Engineer: The target is a cyclic nucleotide-binding domain-containing protein from an Acidimicrobiia bacterium.

Target sequence: MPTGDLTHIDHPLLEGLSEEHMRMIAGCAWGDRFEEGEYLFREGEIADRAYLISAGRLALELDGGQRGVIRISTIGAKEVAGFSWIFPPHRWGENGRVVEPVEATVLDGEALRKLKSADHSFGYELLKRFAVVMVTRLQSTRLQLLDVYGDHS

Starting binder: MDDIKFYFKYYSFIYKLLIELLYQIFEEKNDDDDDDDDDRPIAAAIKNTKEAKELYRFIIDDN

Co-folded model of the target and the binder:
């Protein structure tokens, strides 16, 4: 299904990949656009994708029960949404809702898992890059926790 | 203040996934460890997660 040409994709996740690894990503990727109000994913759904955001903004949300939807953060250009495709049971742990029209390179998670298993050099490079993304996400969430925690009335 | 538990939930979810990812990185690299391979991939990933380690300590110490 991916038929895109990624030779001009300018996203930090892909910086410095060899030509061989870039071609492998291109075989698993396509460009797409999502409009305000769309959900790229919902908590509990099958996680088959990662999104390399080039423009727009995506809200990361949790179901707060009686409090309604809790917006944890927003992410935008040069950021990545989607880590759950890597880990069994491959289910989203949060919602991703478009709040400004998003342009993204979408990665097919099932295809990436197969490539990762078939080519360990590719798998190592790919997972290492996602580790950096996840560290960044932890740090930003920590800063939000510190902000909320320090707001004592 | 009630909202802080949702930020903790999300942080814990991402932290758990990161730990599992680091183990996968180790497995992807370490297919033959008696030649010139070592645990450098895991060490490098851990080194790059200094802020994550500090935030983890903050959460654990504050709970």
């Amino acid at each position: 299904m991916p038929t895109g040409d990624l030779t001009h994709i300018d996203h930090p996740l892909l910086e410095g990949l060899s030509e061989e690894h870039m071609r492998m990503i291109a075989g698993c990727a396509w460009g797409d656009r999502f409009e305000e109000g769309e959900y790229l994913f919902r908590e509990g759904e099958i996680a088959d994708r990662a999104y390399l955001i080039s423009a727009g903004r995506l809200a990361l949300e949790l179901d707060g029960g009686q409090r309604g939807v809790i917006r944890i953060s927003t992410i935008g250009a040069k950021e990545v949404a989607g880590f759950s495709w890597i880990f069994p049971p491959h289910r989203w742990g949060e919602n991703g809702r478009v709040v400004e029209p998003v342009e993204a390179t979408v990665l097919d998670g099932e295809a990436l898992r197969k490539l990762k298993s078939a080519d360990h050099s590719f798998g190592y490079e790919l997972l290492k890059r996602f580790a950096v993304v996840m560290v960044t996400r932890l740090q930003s969430t920590r800063l939000q926790l510190l902000d909320v925690y320090g707001d004592h009335s | 203040m009630d909202d802080i538990k949702f930020y903790f939930k999300y942080y814990s979810f991402i932290y758990k996934l990161l730990i599992e990812l680091l183990y996968q990185i180790f497995e992807e690299k370490n297919d033959d460890d008696d030649d010139d391979d070592d645990d450098r991939p895991i060490a490098a990933a851990i080194k790059n997660t200094k802020e994550a380690k500090e935030l983890y300590r903050f959460i654990i110490d504050d709970n």

Analyst: Every structure and outcome here is a computed prediction, not an assay result.

Engineer: How would swapping in Y10N, E28S and E51A change the binder's engagement with the target?

Analyst: They are predicted to weaken it, so the parent sequence stays. Binder Y10 originally lies against target I72 and T141 and hydrogen-bonds to R137, while binder E28 hydrogen-bonds to target H120. The variant cannot be placed reliably, so its contacts are unknown, and no single swap can be blamed.

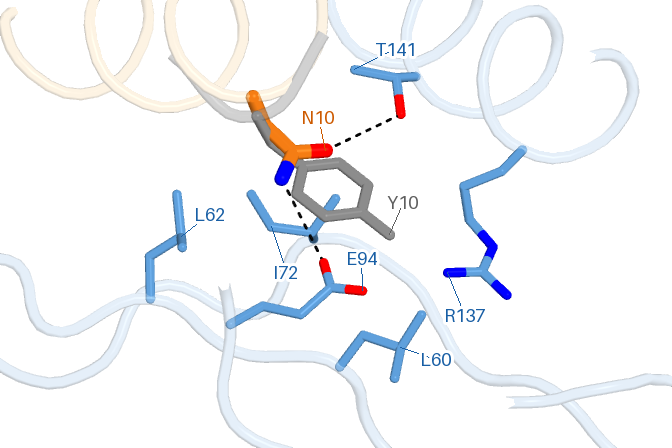
Y10N near target I72, E94, R137 and T141, with the old side chain gray, the new one orange and target residues blue. Here and below, any dashes link polar atoms that lie close in one sampled model; the text goes by what most predictions agree on, which may be fewer bonds.

Engineer: I'm worried L17M might wreck binding. Should I be?

Analyst: No, predicted binding holds steady, and the parent sequence stays. In the binder's first helix, leucine touches target M134. Flexible methionine also reaches F83, S84 and F87, without evident benefit.

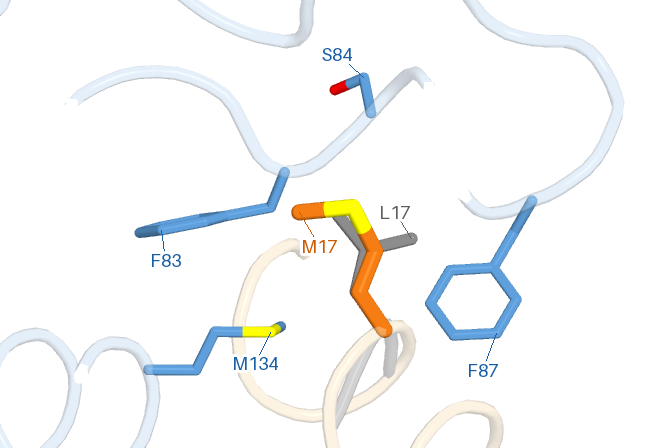
L17M with target F83, S84, F87 and M134.

Engineer: What's the likely effect of I4L?

Analyst: Likely no real change, so I4 stays. Both isomers rest against target V148 and Y149, and leucine adds L145. This patch seems to accept either hydrophobic shape.

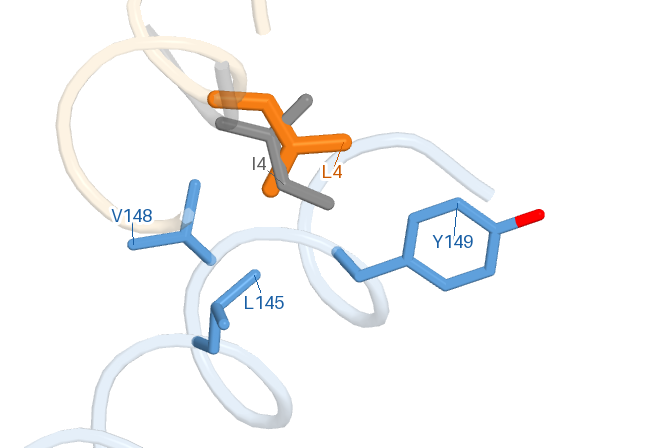
I4L with target L145, V148 and Y149.

Engineer: What do P41I and I59V do to the strength of the complex?

Analyst: They strengthen it in the model, and both enter the parent sequence. In the binder's second helix, P41 has no stable target contact, whereas isoleucine meets target K128. V59 loses the isoleucine's faint touch on target L145. Replacing proline may steady the helix as well as add contact, but this round doesn't separate the swaps.

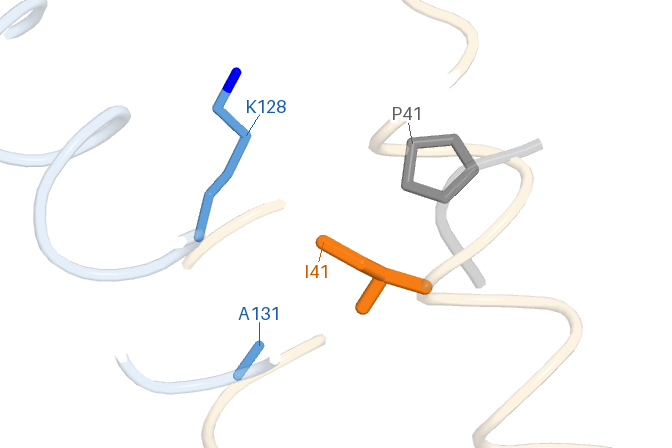
P41I with target K128 and A131, the old binder overlaid on the new pose.

Engineer: How should D3L rank against the parent sequence?

Analyst: Above it in predicted binding, so it carries forward. Aspartate forms a salt bridge with target R67 and touches I70. Leucine gives up the charge pair, still lies against both residues and reaches V148. Covering nonpolar surface apparently outweighs that salt bridge.

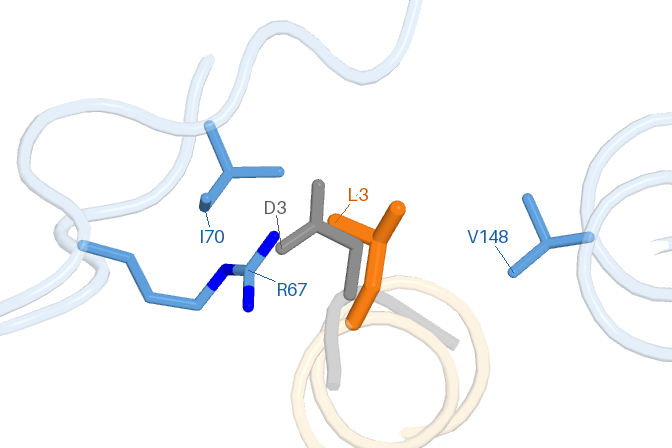
D3L with target R67, I70 and V148.

Engineer: Rate I4F, Y10F and Y15R together as positive, negative or null for affinity.

Analyst: Negative, most likely, and they are dropped. Without its hydroxyl, binder F10 loses the hydrogen bond to target R137. Binder F4 trades target H152 for L145, and position 15 only grazes target L138 with either residue. Which change costs most is unresolved.

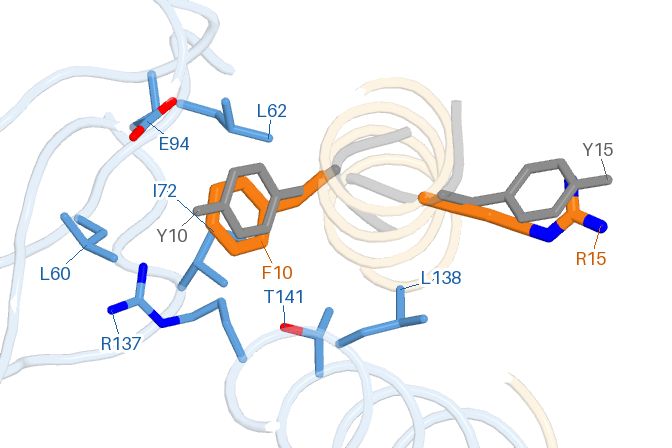
Y10F and Y15R with target I72, E94, R137, L138 and T141.

Engineer: How would Y11F, E28Y and N48V change engagement?

Analyst: The prediction is stronger engagement, and all three are kept. Binder E28 has a salt bridge to target K116 and a hydrogen bond to H120. Tyrosine instead spreads across K116, H120, G123, Y124 and L127. Binder F11 retains target L138, T141 and R142, while V48 shifts from target V135 and Q139 to L138. More nonpolar coverage plausibly helps, though the credit belongs to the group.

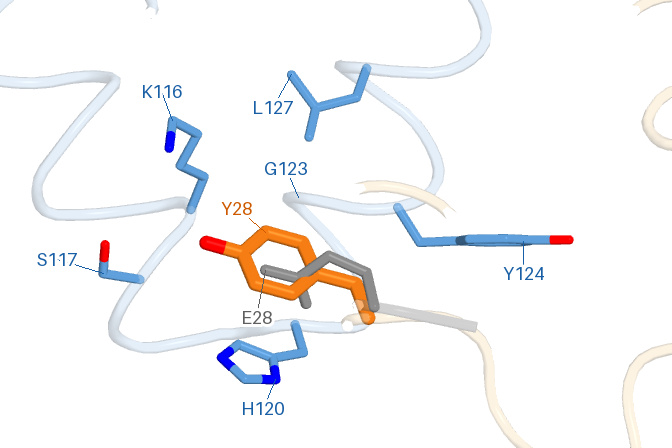
E28Y with target K116, H120, G123, Y124 and L127.

Engineer: Should I worry that L21Y might wreck binding?

Analyst: No, it seems to leave modelled binding alone, and L21 stays. Leucine sits against target F87, L127 and A131. Tyrosine loses A131, adds I86, F130 and M134, and hydrogen-bonds to the F83 backbone. The cost of burying a hydroxyl may offset those gains.

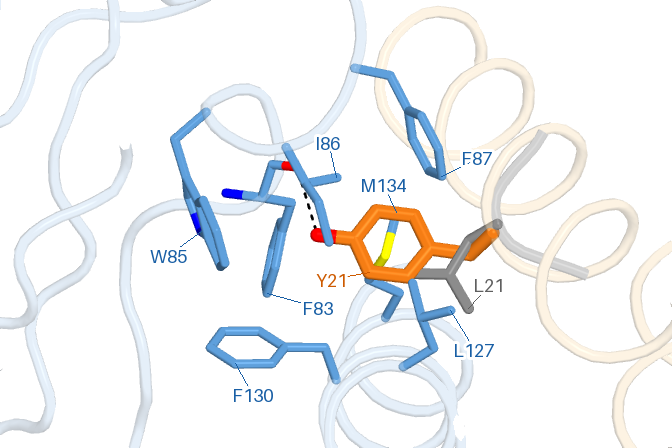
L21Y with target F83, I86, F87, L127, F130 and M134.

Engineer: What's the likely effect of L55V?

Analyst: Probably little, so the parent sequence is unchanged. The shorter valine still reaches target R142 and L145, suggesting that leucine's extra length is dispensable in this part of the second helix.

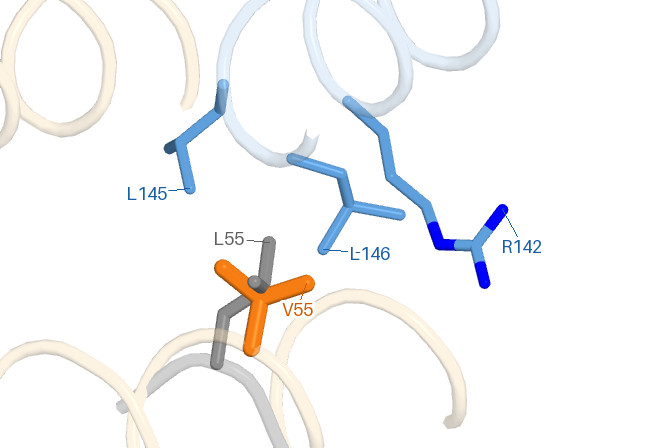
L55V with target R142, L145 and L146.

Engineer: What do Y7I, E20K and D38N do to the complex's strength?

Analyst: Nothing notable is predicted, and none is kept. Binder I7 preserves contact with target I72, Q144, L145 and V148 but loses tyrosine's hydrogen bond to the R71 backbone. Binder K20 gains one to the target's P88 backbone, while N38 loses the salt bridge to target K128. Gains and losses may cancel.

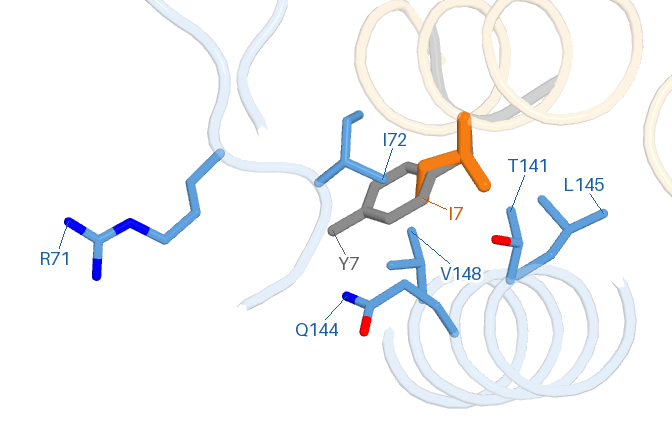
Y7I with target R71, I72, Q144, L145 and V148.

Engineer: Where should D37N rank against the parent sequence?

Analyst: Level with it in computed binding, so D37 stays. Aspartate only brushes target K128, and asparagine has no lasting target contact. There seems to be little to lose here.

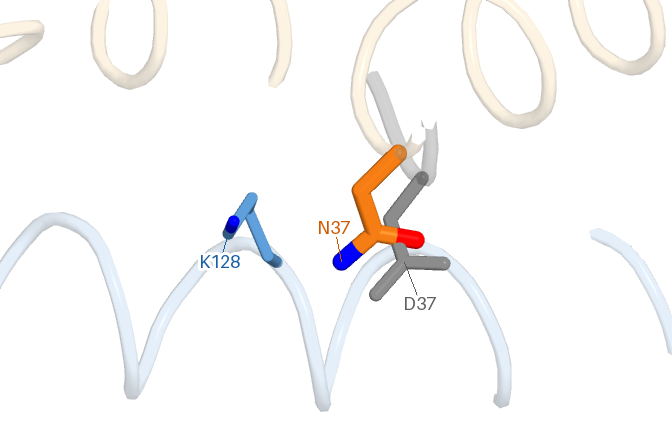
D37N with target K128.

Engineer: Are Y10F, D33S and D62Y positive, negative or null for affinity?

Analyst: Null, most likely, and the parent sequence stands. Binder F10 again loses the hydrogen bond to target R137, but its ring adds L60 and T141. Binder S33 draws back from target Y124, and binder Y62 replaces a hydrogen bond to target Y149 with side-chain packing. The hydroxyl at position 10 therefore looks dispensable, at least alongside these swaps.

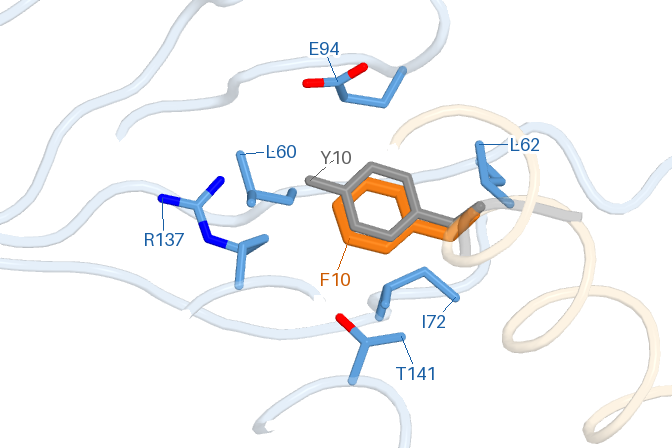
Y10F with target L60, I72, E94, R137 and T141.

Engineer: How would F6I change engagement with the target?

Analyst: It is expected to strengthen engagement, and it joins the parent sequence. Both side chains touch target L62, G64 and I70, so those contacts don't explain the gain. The smaller residue may let the first helix settle differently: binder L3 picks up target R67, I4 picks up V148 and Y10 picks up L62, although other nearby contacts disappear.

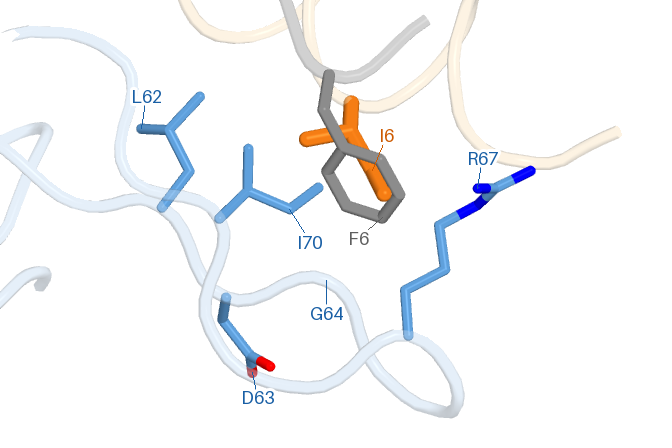
F6I with target L62, G64 and I70.

Engineer: I'm worried about D38N on its own. Should I be?

Analyst: Yes, binding is predicted to worsen, so D38 stays. Asparagine keeps the hydrogen bond to target Y124 but, being neutral, loses the salt bridge to K128. With the shape nearly unchanged, charge is the likely cause. The earlier level round containing D38N may reflect compensation by its companion swaps or a different parent sequence.

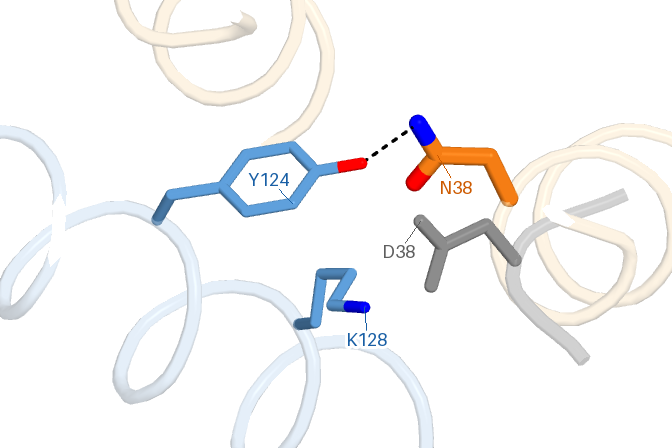
D38N with target Y124 and K128, the old binder overlaid on the new pose.

Engineer: What's the likely effect of I41F?

Analyst: Likely no real change in binding, so I41 remains. Isoleucine now rests on target V132, and phenylalanine covers A131 too. The site appears to accommodate a ring without rewarding it.

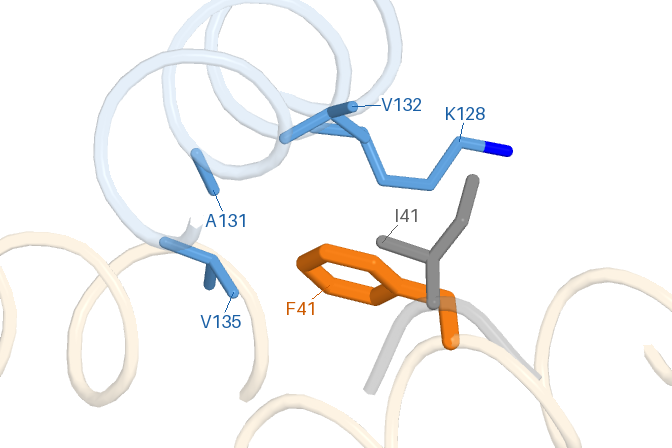
I41F with target K128, A131, V132 and V135.

Engineer: What does V48F do to the strength of the complex?

Analyst: It weakens the modelled complex and is dropped. Valine now touches target V135, L138 and Q139. Phenylalanine loses L138, and binder L17 loses target F87. The ring may be too bulky to nestle against this target helix.

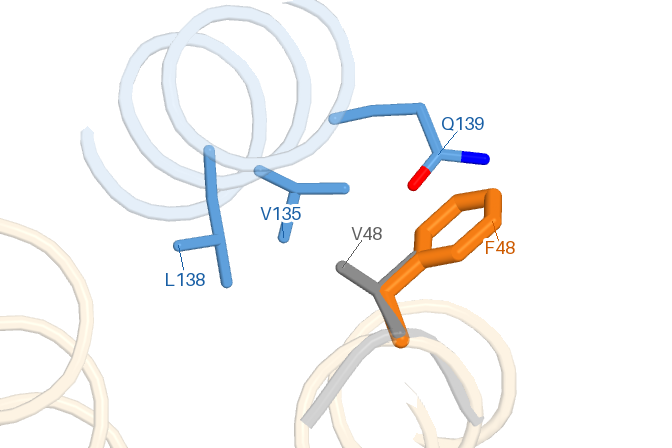
V48F with target V135, L138 and Q139.

Engineer: How should a variant with I14V, E20A and D38N rank?

Analyst: Below the parent sequence in predicted binding, so none is kept. Binder V14 holds target F83 and L138 but exchanges R137 for M134, and A20 still touches target F87. Binder N38 again loses the salt bridge to target K128. That swap is unfavorable alone, so the other two aren't necessarily harmful.

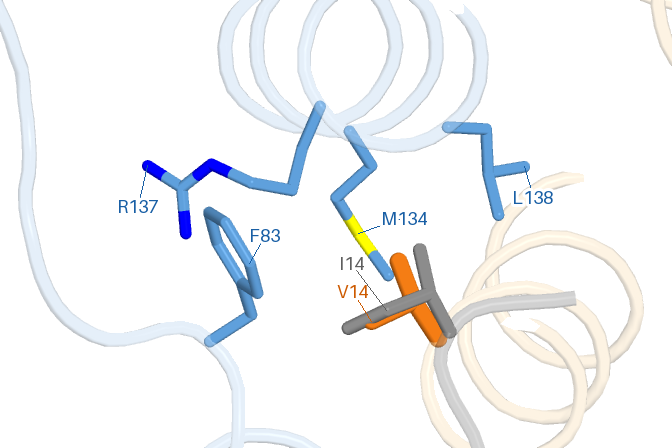
I14V with target F83, M134, R137 and L138.

Engineer: Which design comes out best overall?

Analyst: The one carrying D3L, F6I, Y11F, E28Y, P41I, N48V and I59V. Its predicted binding is far better than the starting binder's, and its interface is modelled with confidence.

Final binder: MDLIKIYFKYFSFIYKLLIELLYQIFEYKNDDDDDDDDDRIIAAAIKVTKEAKELYRFVIDDN

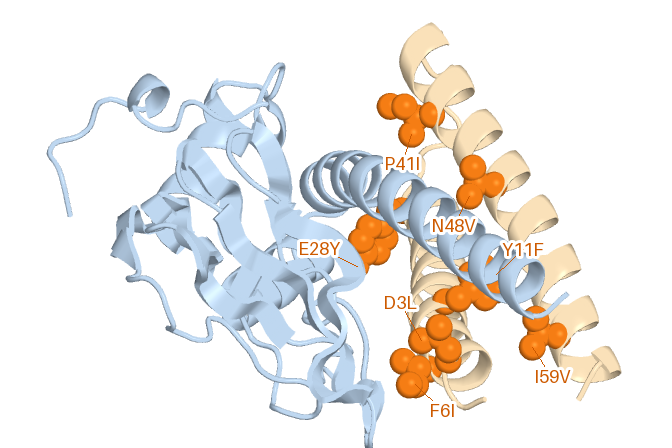
The final complex, with the target pale blue, the binder pale orange and side chains that differ from the start as orange spheres.

Engineer: What does this target want from a binder?

Analyst: The predictions favor a long, mostly hydrophobic face on the first helix. At one end, binder L3 and I6 cover the target around R67 and I70, and each beats its starting residue as a lone swap. Binder I4, Y7, Y10 and F11 follow the target helix from Y149 back to L138, with Y7 and Y10 also meeting I72. Binder I14, L17, L18 and L21 cover the patch around target F83, F87 and M134. Binder Y28 lies across target H120 and Y124, though its benefit is seen only in combination.

On the second helix, the predictions favor a negative charge at binder position 38 facing target K128, a hydrophobic residue at 41, a compact one at 48 beside target L138, and leucine or valine at 55. They argue against neutralizing D38, putting a bulky ring at 48, or trimming positions 10, 28 and 51 together. Extra contacts alone, as at binder positions 17, 21 and 41, need not improve predicted binding.